An arginine on one strand of the target, flanked by other basic residues and a short distance from an exposed leucine, gave this site its character. The target was a WYL domain-containing protein from Bacillaceae, and the binder was a nanobody. Every structure and outcome described here was predicted by computation, and none was tested in the laboratory.

Target sequence: MNDLLRSMREQIPIDIIYVSNKNIFTKRRILVKSMGEQLIRAYCFNRKLYRTFKKEQILSTQLVYQSQRSS

Starting nanobody: QVQLVESGGGLVQAGGSLTLSCVASGRTFFLDVMGWFRQAPGKEREFVAAIDVGDGTTNYADSVKGRFTISRDDAKNTVYLQMNSLKPEETAVYYCAAGLGDDAGPSPSDYDYWGQGTQVTVSS

Modelled complex:
Amino acid sequence: MNDLLRSMREQIPIDIIYVSNKNIFTKRRILVKSMGEQLIRAYCFNRKLYRTFKKEQILSTQLVYQSQRSS
Amino acid sequence: QVQLVESGGGLVQAGGSLTLSCVASGRTFFLDVMGWFRQAPGKEREFVAAIDVGDGTTNYADSVKGRFTISRDDAKNTVYLQMNSLKPEETAVYYCAAGLGDDAGPSPSDYDYWGQGTQVTVSS
Repeated sequence: MNDLLRSMREQIPIDIIYVSNKNIFTKRRILVKSMGEQLIRAYCFNRKLYRTFKKEQILSTQLVYQSQRSS
Repeated sequence: QVQLVESGGGLVQAGGSLTLSCVASGRTFFLDVMGWFRQAPGKEREFVAAIDVGDGTTNYADSVKGRFTISRDDAKNTVYLQMNSLKPEETAVYYCAAGLGDDAGPSPSDYDYWGQGTQVTVSS
């Protein structure tokens, strides 16, 4: 639930499931750079660009630790 | 909070040109797309053009392709609409709009922030 904040604080990539305003679901790998109350600004690895995501449209989160294997 | 302020509207003869400007201020760091819509009296607000802040990709309504050009000055948080070969039916209030994410298309509902509008009047 606070995985986005941890991504930002520790600069750890995070995988999200995001639903667009057009109801299109995508898996995005992002690195959170800043957060507001309703919005996050993140580098999106899929797009190779910074993008803004609405927190309410993020359906799930999973932090990415190196190779995604548990230590 | 984002504020959008349009300028450059006015009266022009058919076949003439105008350049509209839109300055974004406030928390502009979060904006991904900026664009222009217009609304003639008694008509629905219609899409004119948009530009992606990240990669510069542009989209235009078919009715303005080849005559209108959207551009952006990143340093000034300003978007421009160069309008050439204006027609009387392009008389409208022109609105600047801004949106977030990859969702910005031709629908007004795709945009989260709106300016107050600037009047463009094209005389015959």

Residues are numbered sequentially along each chain, with no antibody numbering scheme. The arginine was R51, and in the starting model it formed salt bridges with the binder's D32 in CDR1, D52 in CDR2 and D102 in CDR3. Nearby, the binder's F30 and L100 rested against the target's L39 and T52. Each variant was made from, and compared with, the best design up to that point, called the working design.

The first variant combined L31Y and D32Y in CDR1. L31 only grazed the target's R41, whereas D32 paired with R41 and R51 and hydrogen-bonded to the backbone of T52. Predicted affinity decreased sharply, and the binder could not be placed with confidence. Loss of the well-connected carboxylate was the likelier cause, although the substitutions were not separated.

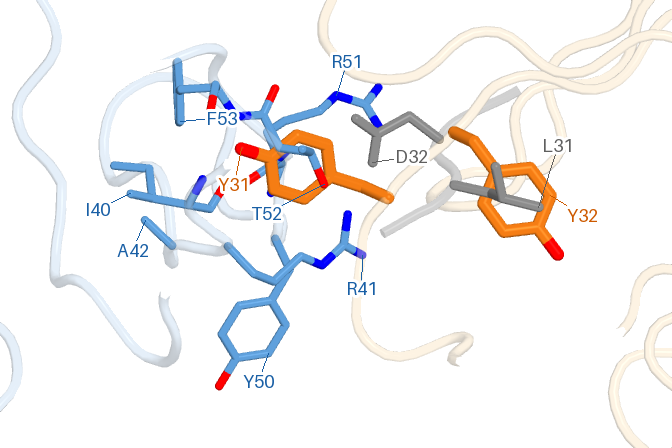
D32Y and L31Y are laid onto the earlier pose near target R41, R51 and T52, with old side chains gray, new ones orange and target residues blue. Each close-up shows one of several predicted models, with close polar atoms joined by dashes; only those that persist from model to model count as bonds in the text.

D55V in CDR2 came with D102S in CDR3. Both aspartates had formed salt bridges to the target's R47, and D102 also reached R28 and R51. The pair was predicted to be very harmful, leaving no reliable binding geometry. Neutral side chains presumably could not offset the clustered arginines.

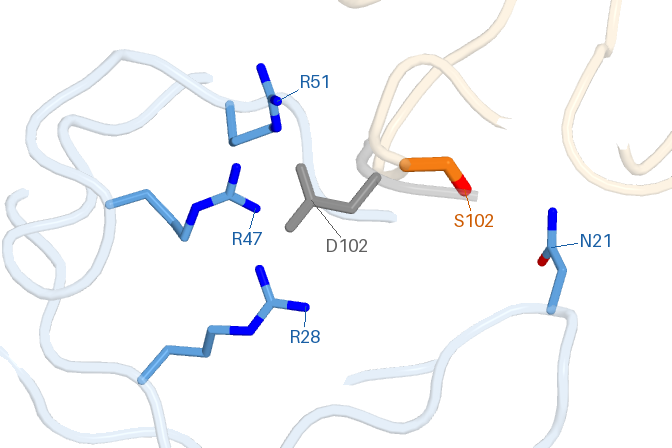
D102S is shown with target N21, R28, R47 and R51.

Another variant joined D55W to D103N. D55 was paired with the target's R47, while D103 in CDR3 lay against S20 and hydrogen-bonded to the backbone of N21. The modelled interaction became much weaker and the pose uncertain. Lost negative charge may again have been responsible, perhaps together with the bulk of tryptophan.

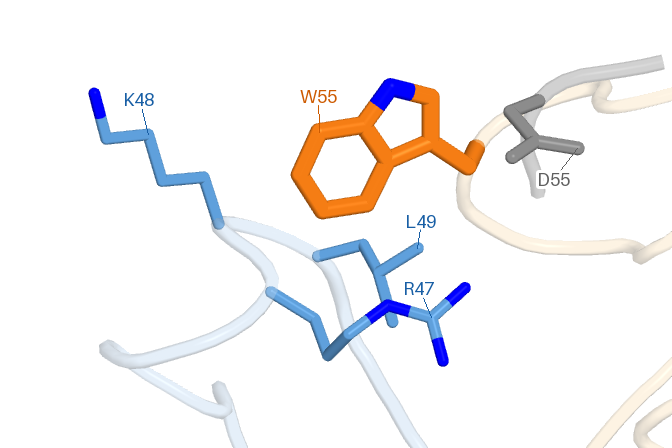
D55W is shown beside target R47, K48 and L49.

D52E and D112H altered the binder's salt-bridge partners for the target's R51 and K54, respectively. Together they were computed to be strongly unfavorable, and no dependable pose emerged. Glutamate keeps the charge but moves it outward, while histidine gives it up, so either could have disturbed the pairing.

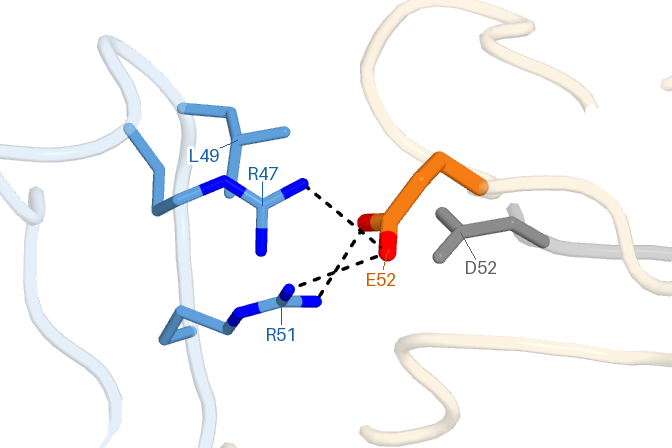
D52E appears with target R47, L49 and R51.

L100F replaced the CDR3 leucine that rested on the target's L39 and T52. It was predicted to be harmless but no improvement, and was not kept. The ring retained those contacts and reached the target's K54, while the binder's D103 lost its contact with S20. The position evidently had room for an aromatic side chain.

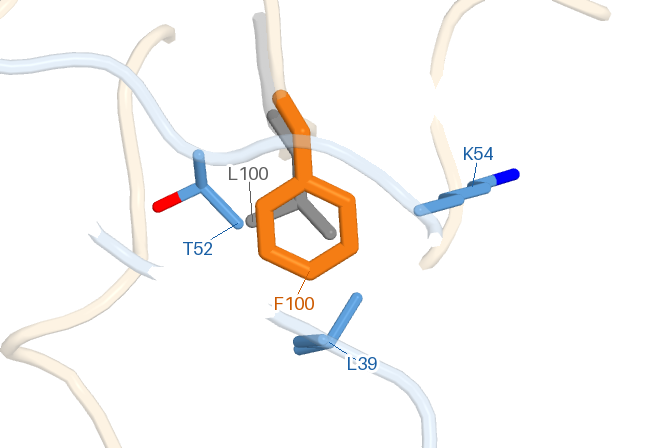
L100F is shown against target L39, T52 and K54.

L31F changed only the CDR1 leucine that brushed the target's R41. Predicted affinity stayed about the same, and the leucine remained. Phenylalanine made equally little contact, suggesting a peripheral position. Its tolerance of a ring also pointed toward D32Y as the problem in the first variant.

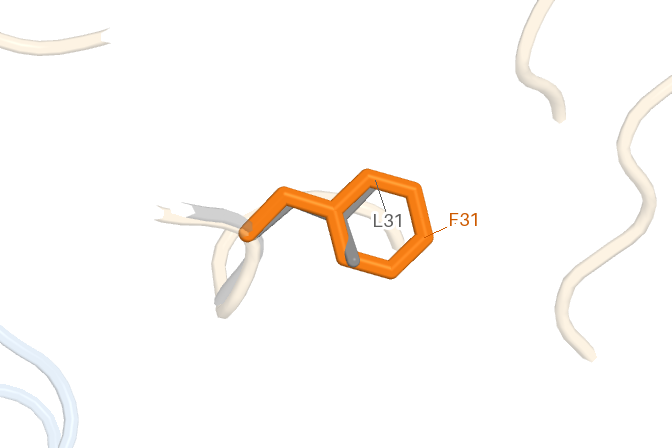
L31F is shown with no target residue close enough to draw.

L31E and D32V moved the negative charge one place along CDR1, away from the position that engaged the target's R41, R51 and T52. This was expected to hurt greatly, and the model gave no trustworthy arrangement. An acid at the marginal position 31 apparently could not stand in for D32, though it may also have done harm of its own.

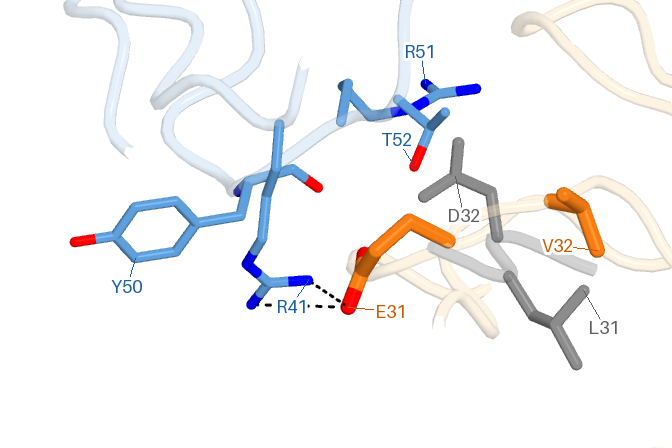
D32V and L31E are shown near target R41, Y50, R51 and T52.

G101L was paired with Y113F in CDR3. G101 lightly touched the target's R51 and T52, and Y113 had no consistent target contact. Predicted affinity fell steeply, with the binder's placement left in doubt. Leucine may have crowded the loop where glycine had fitted, but the loss of the tyrosine hydroxyl could not be excluded as a cause.

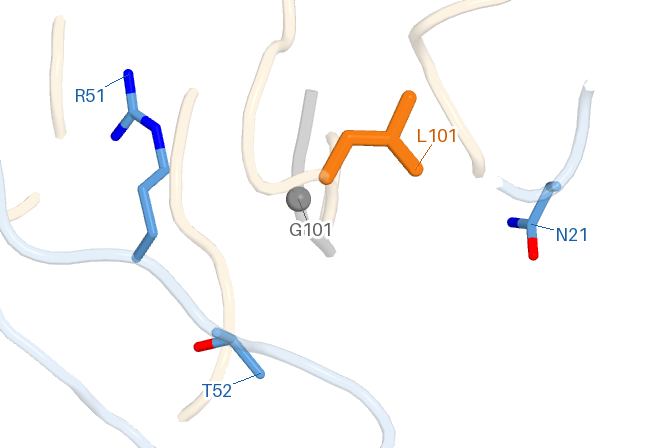
G101L appears beside target N21, R51 and T52.

D32E lengthened the acid that bridged the target's R41 and R51, and L100W enlarged the residue lying on L39 and T52. The combination was predicted to be very harmful and yielded no credible pose. Since charge was conserved, geometry was the probable difficulty, whether a displaced carboxylate, an oversized ring or both.

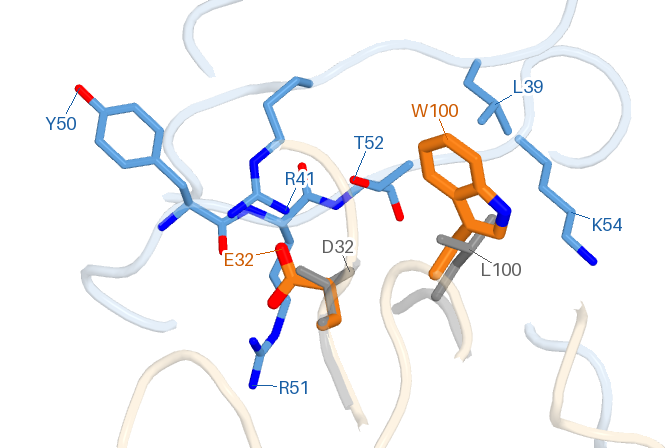
D32E and L100W are laid onto the earlier pose near target L39, R41, R51, T52 and K54.

Y113A removed the CDR3 ring that made no lasting contact with the target. The modelled interaction got weaker, even though the binder's D52 gained a salt bridge to the target's R47. The contacts did not explain this result. The tyrosine may have helped to support the shape of CDR3.

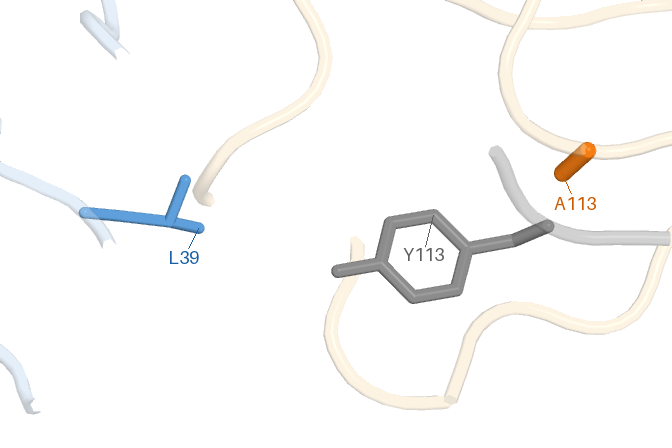
Y113A is shown with target L39.

D52Y exchanged the CDR2 aspartate paired with the target's R51 for a neutral aromatic residue. The substitution was computed to be unfavorable, and the pose became unreliable. Tyrosine can stack against arginine, but here it seemed a poor replacement for a compact, charged partner.

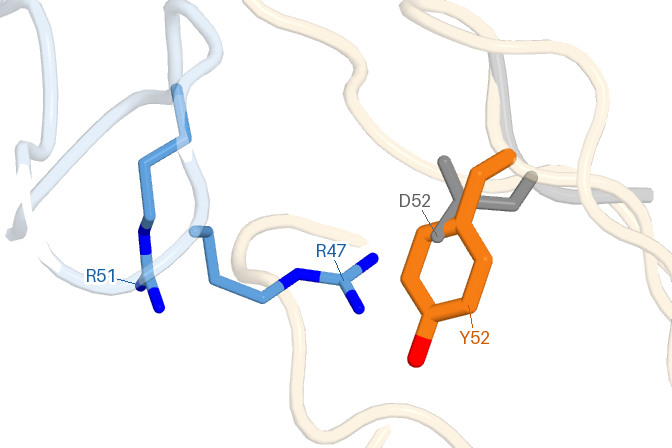
D52Y appears near target R47 and R51.

D112K reversed the charge of the CDR3 residue that formed a salt bridge with the target's K54. Predicted affinity decreased, and the binder had no well-defined placement. An attraction had probably become a repulsion between lysines.

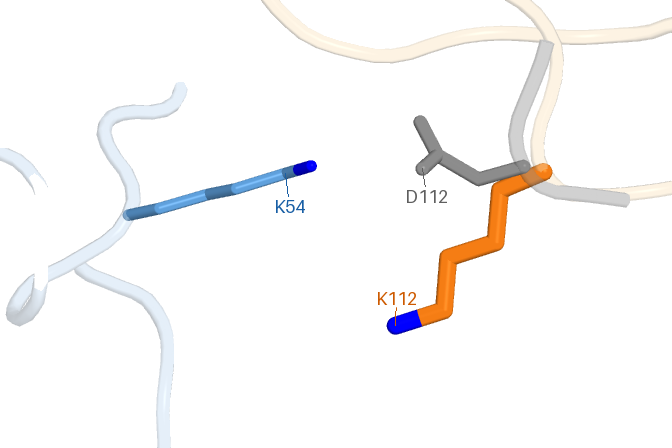
D112K is shown with target K54.

G101Q added a polar side chain where the binder had only skimmed the target's R51 and T52. It was expected to hurt. Glutamine lay against the target's N21 and hydrogen-bonded to its side chain and backbone, and the binder's D102 settled against R51. However, the binder's D55 lost its salt bridge to R47, and D103 its contact with S20. The new bonds may have come at the cost of a poorer fit elsewhere.

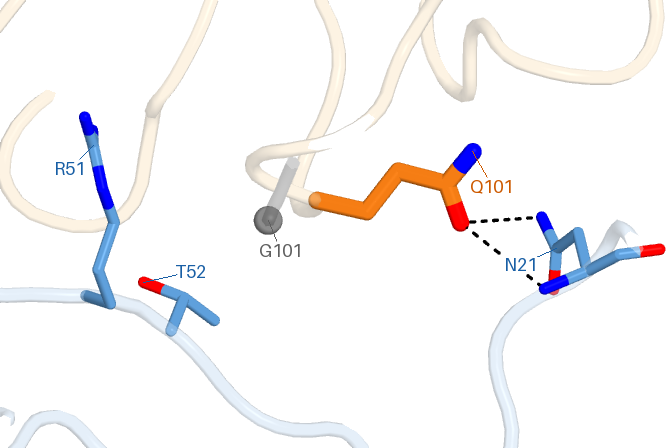
G101Q is shown among target N21, R51 and T52.

F29E and F30W changed neighboring rings in CDR1. F29 had leaned on the target's R41 and made a backbone hydrogen bond to it, while F30 covered L39, R41 and T52. Predicted affinity increased, and this variant replaced the starting sequence as the working design. W30 kept the contacts of F30, including a backbone hydrogen bond to T52, and extended to the target's G36 and I40. E29 scarcely touched R41. The broader indole offered the more visible explanation, but extra negative charge near a basic surface could also have contributed.

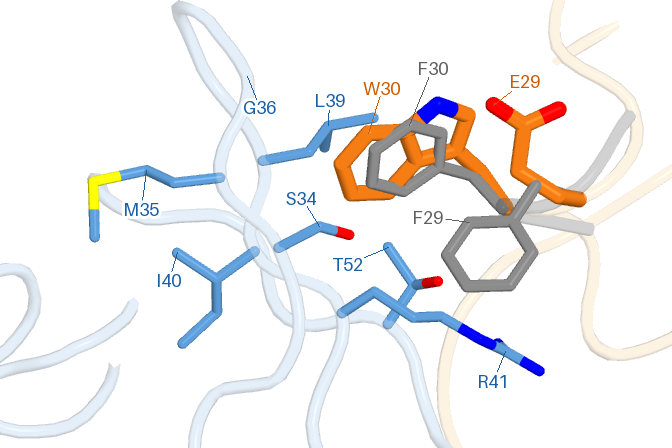
F30W and F29E are shown with target G36, L39, I40, R41 and T52.

On that background, D52E was combined with Y113W. D52 paired with the target's R51, while Y113 still lacked a regular target partner. The variant was predicted to be harmful and was set aside. E52 reached R47 as well as R51, W113 made no stable contact, and the binder's D103 left the target's S20. An added salt bridge thus did not ensure a gain, perhaps because the longer acid or the larger ring shifted the loops.

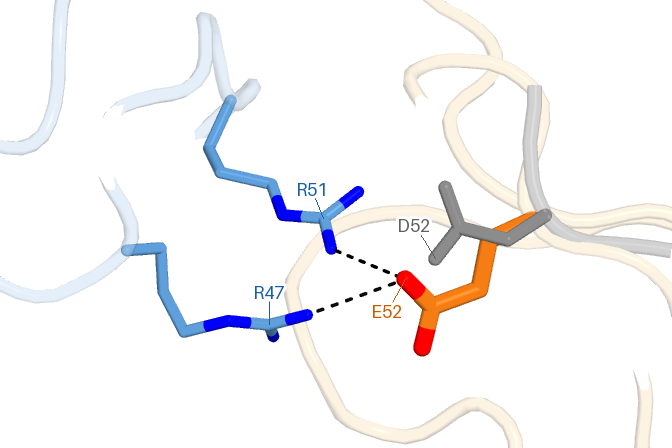
D52E is shown beside target R47 and R51.

L100Y replaced a leucine that now touched the target's L39, T52 and K54. The modelled interaction got stronger, and the substitution was carried forward. Tyrosine lay on L39 and T52 without contacting K54. The binder's W30 gained contact with the target's S34 and a backbone hydrogen bond to R41, while D103 lost S20. The benefit may have come indirectly, through better seating of CDR1. Because phenylalanine had been tried before the CDR1 changes, the difference could not be assigned to the hydroxyl alone.

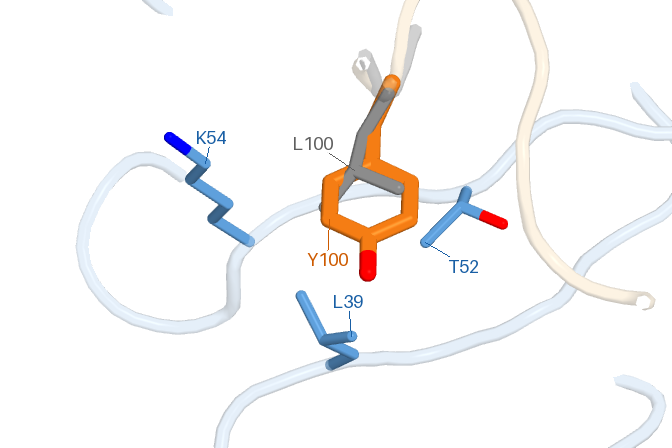
L100Y appears with target L39, T52 and K54.

V53L in CDR2 accompanied G101A in CDR3. V53 had no persistent target contact, and G101 now made a backbone hydrogen bond to the target's R51. The pair was computed to be favorable, and both entered the working design. L53 likewise found no steady partner, and A101 only brushed R51, while the binder's D102 exchanged its salt bridge to R51 for a backbone hydrogen bond. A methyl group may have steadied the loop where leucine and glutamine were too large, although V53L could equally have helped from within the binder.

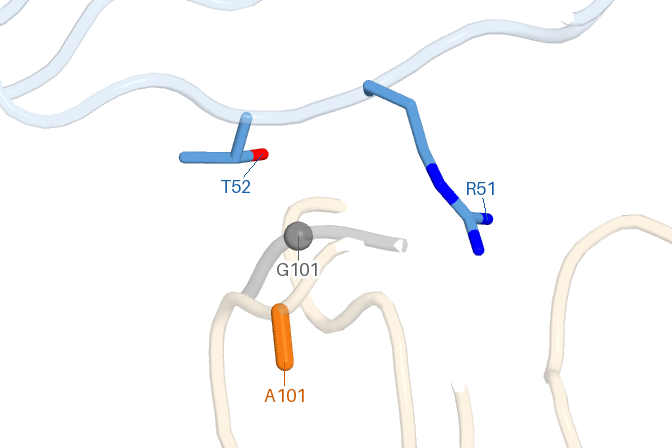
G101A is shown near target R51 and T52.

That variant was the best overall. It carried F29E, F30W, V53L, L100Y and G101A, and its predicted affinity was far above that of the starting nanobody.

Final nanobody: QVQLVESGGGLVQAGGSLTLSCVASGRTEWLDVMGWFRQAPGKEREFVAAIDLGDGTTNYADSVKGRFTISRDDAKNTVYLQMNSLKPEETAVYYCAAGYADDAGPSPSDYDYWGQGTQVTVSS

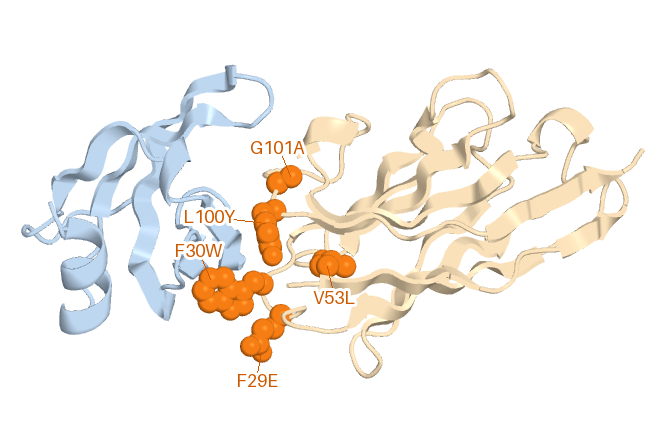
The final complex is shown with the target pale blue, the binder pale orange and the side chains that differ from the start as orange spheres.

In this confidently modelled interface, the predictions favored aromatic packing beside an array of short acids. Tryptophan at binder position 30 covered the target's S34, M35, L39, I40 and R41, with backbone hydrogen bonds to R41 and T52, and tyrosine at 100 rested on L39 and T52. Among the binder's aspartates, D32 paired with the target's R41, D52 with R47 and R51, D55 with R47, D102 with R28 and R47, D110 with K22, and D112 with K54.

The predictions also favored a small residue at binder position 101 and retention of Y113, while position 31 accepted leucine or phenylalanine. They argued against removing the charge at 52, reversing it at 112 or placing a long side chain at 101. Replacing D32, D55 or D102, or even lengthening D32 or D52 to glutamate, also looked worth avoiding, though that evidence came only from paired substitutions.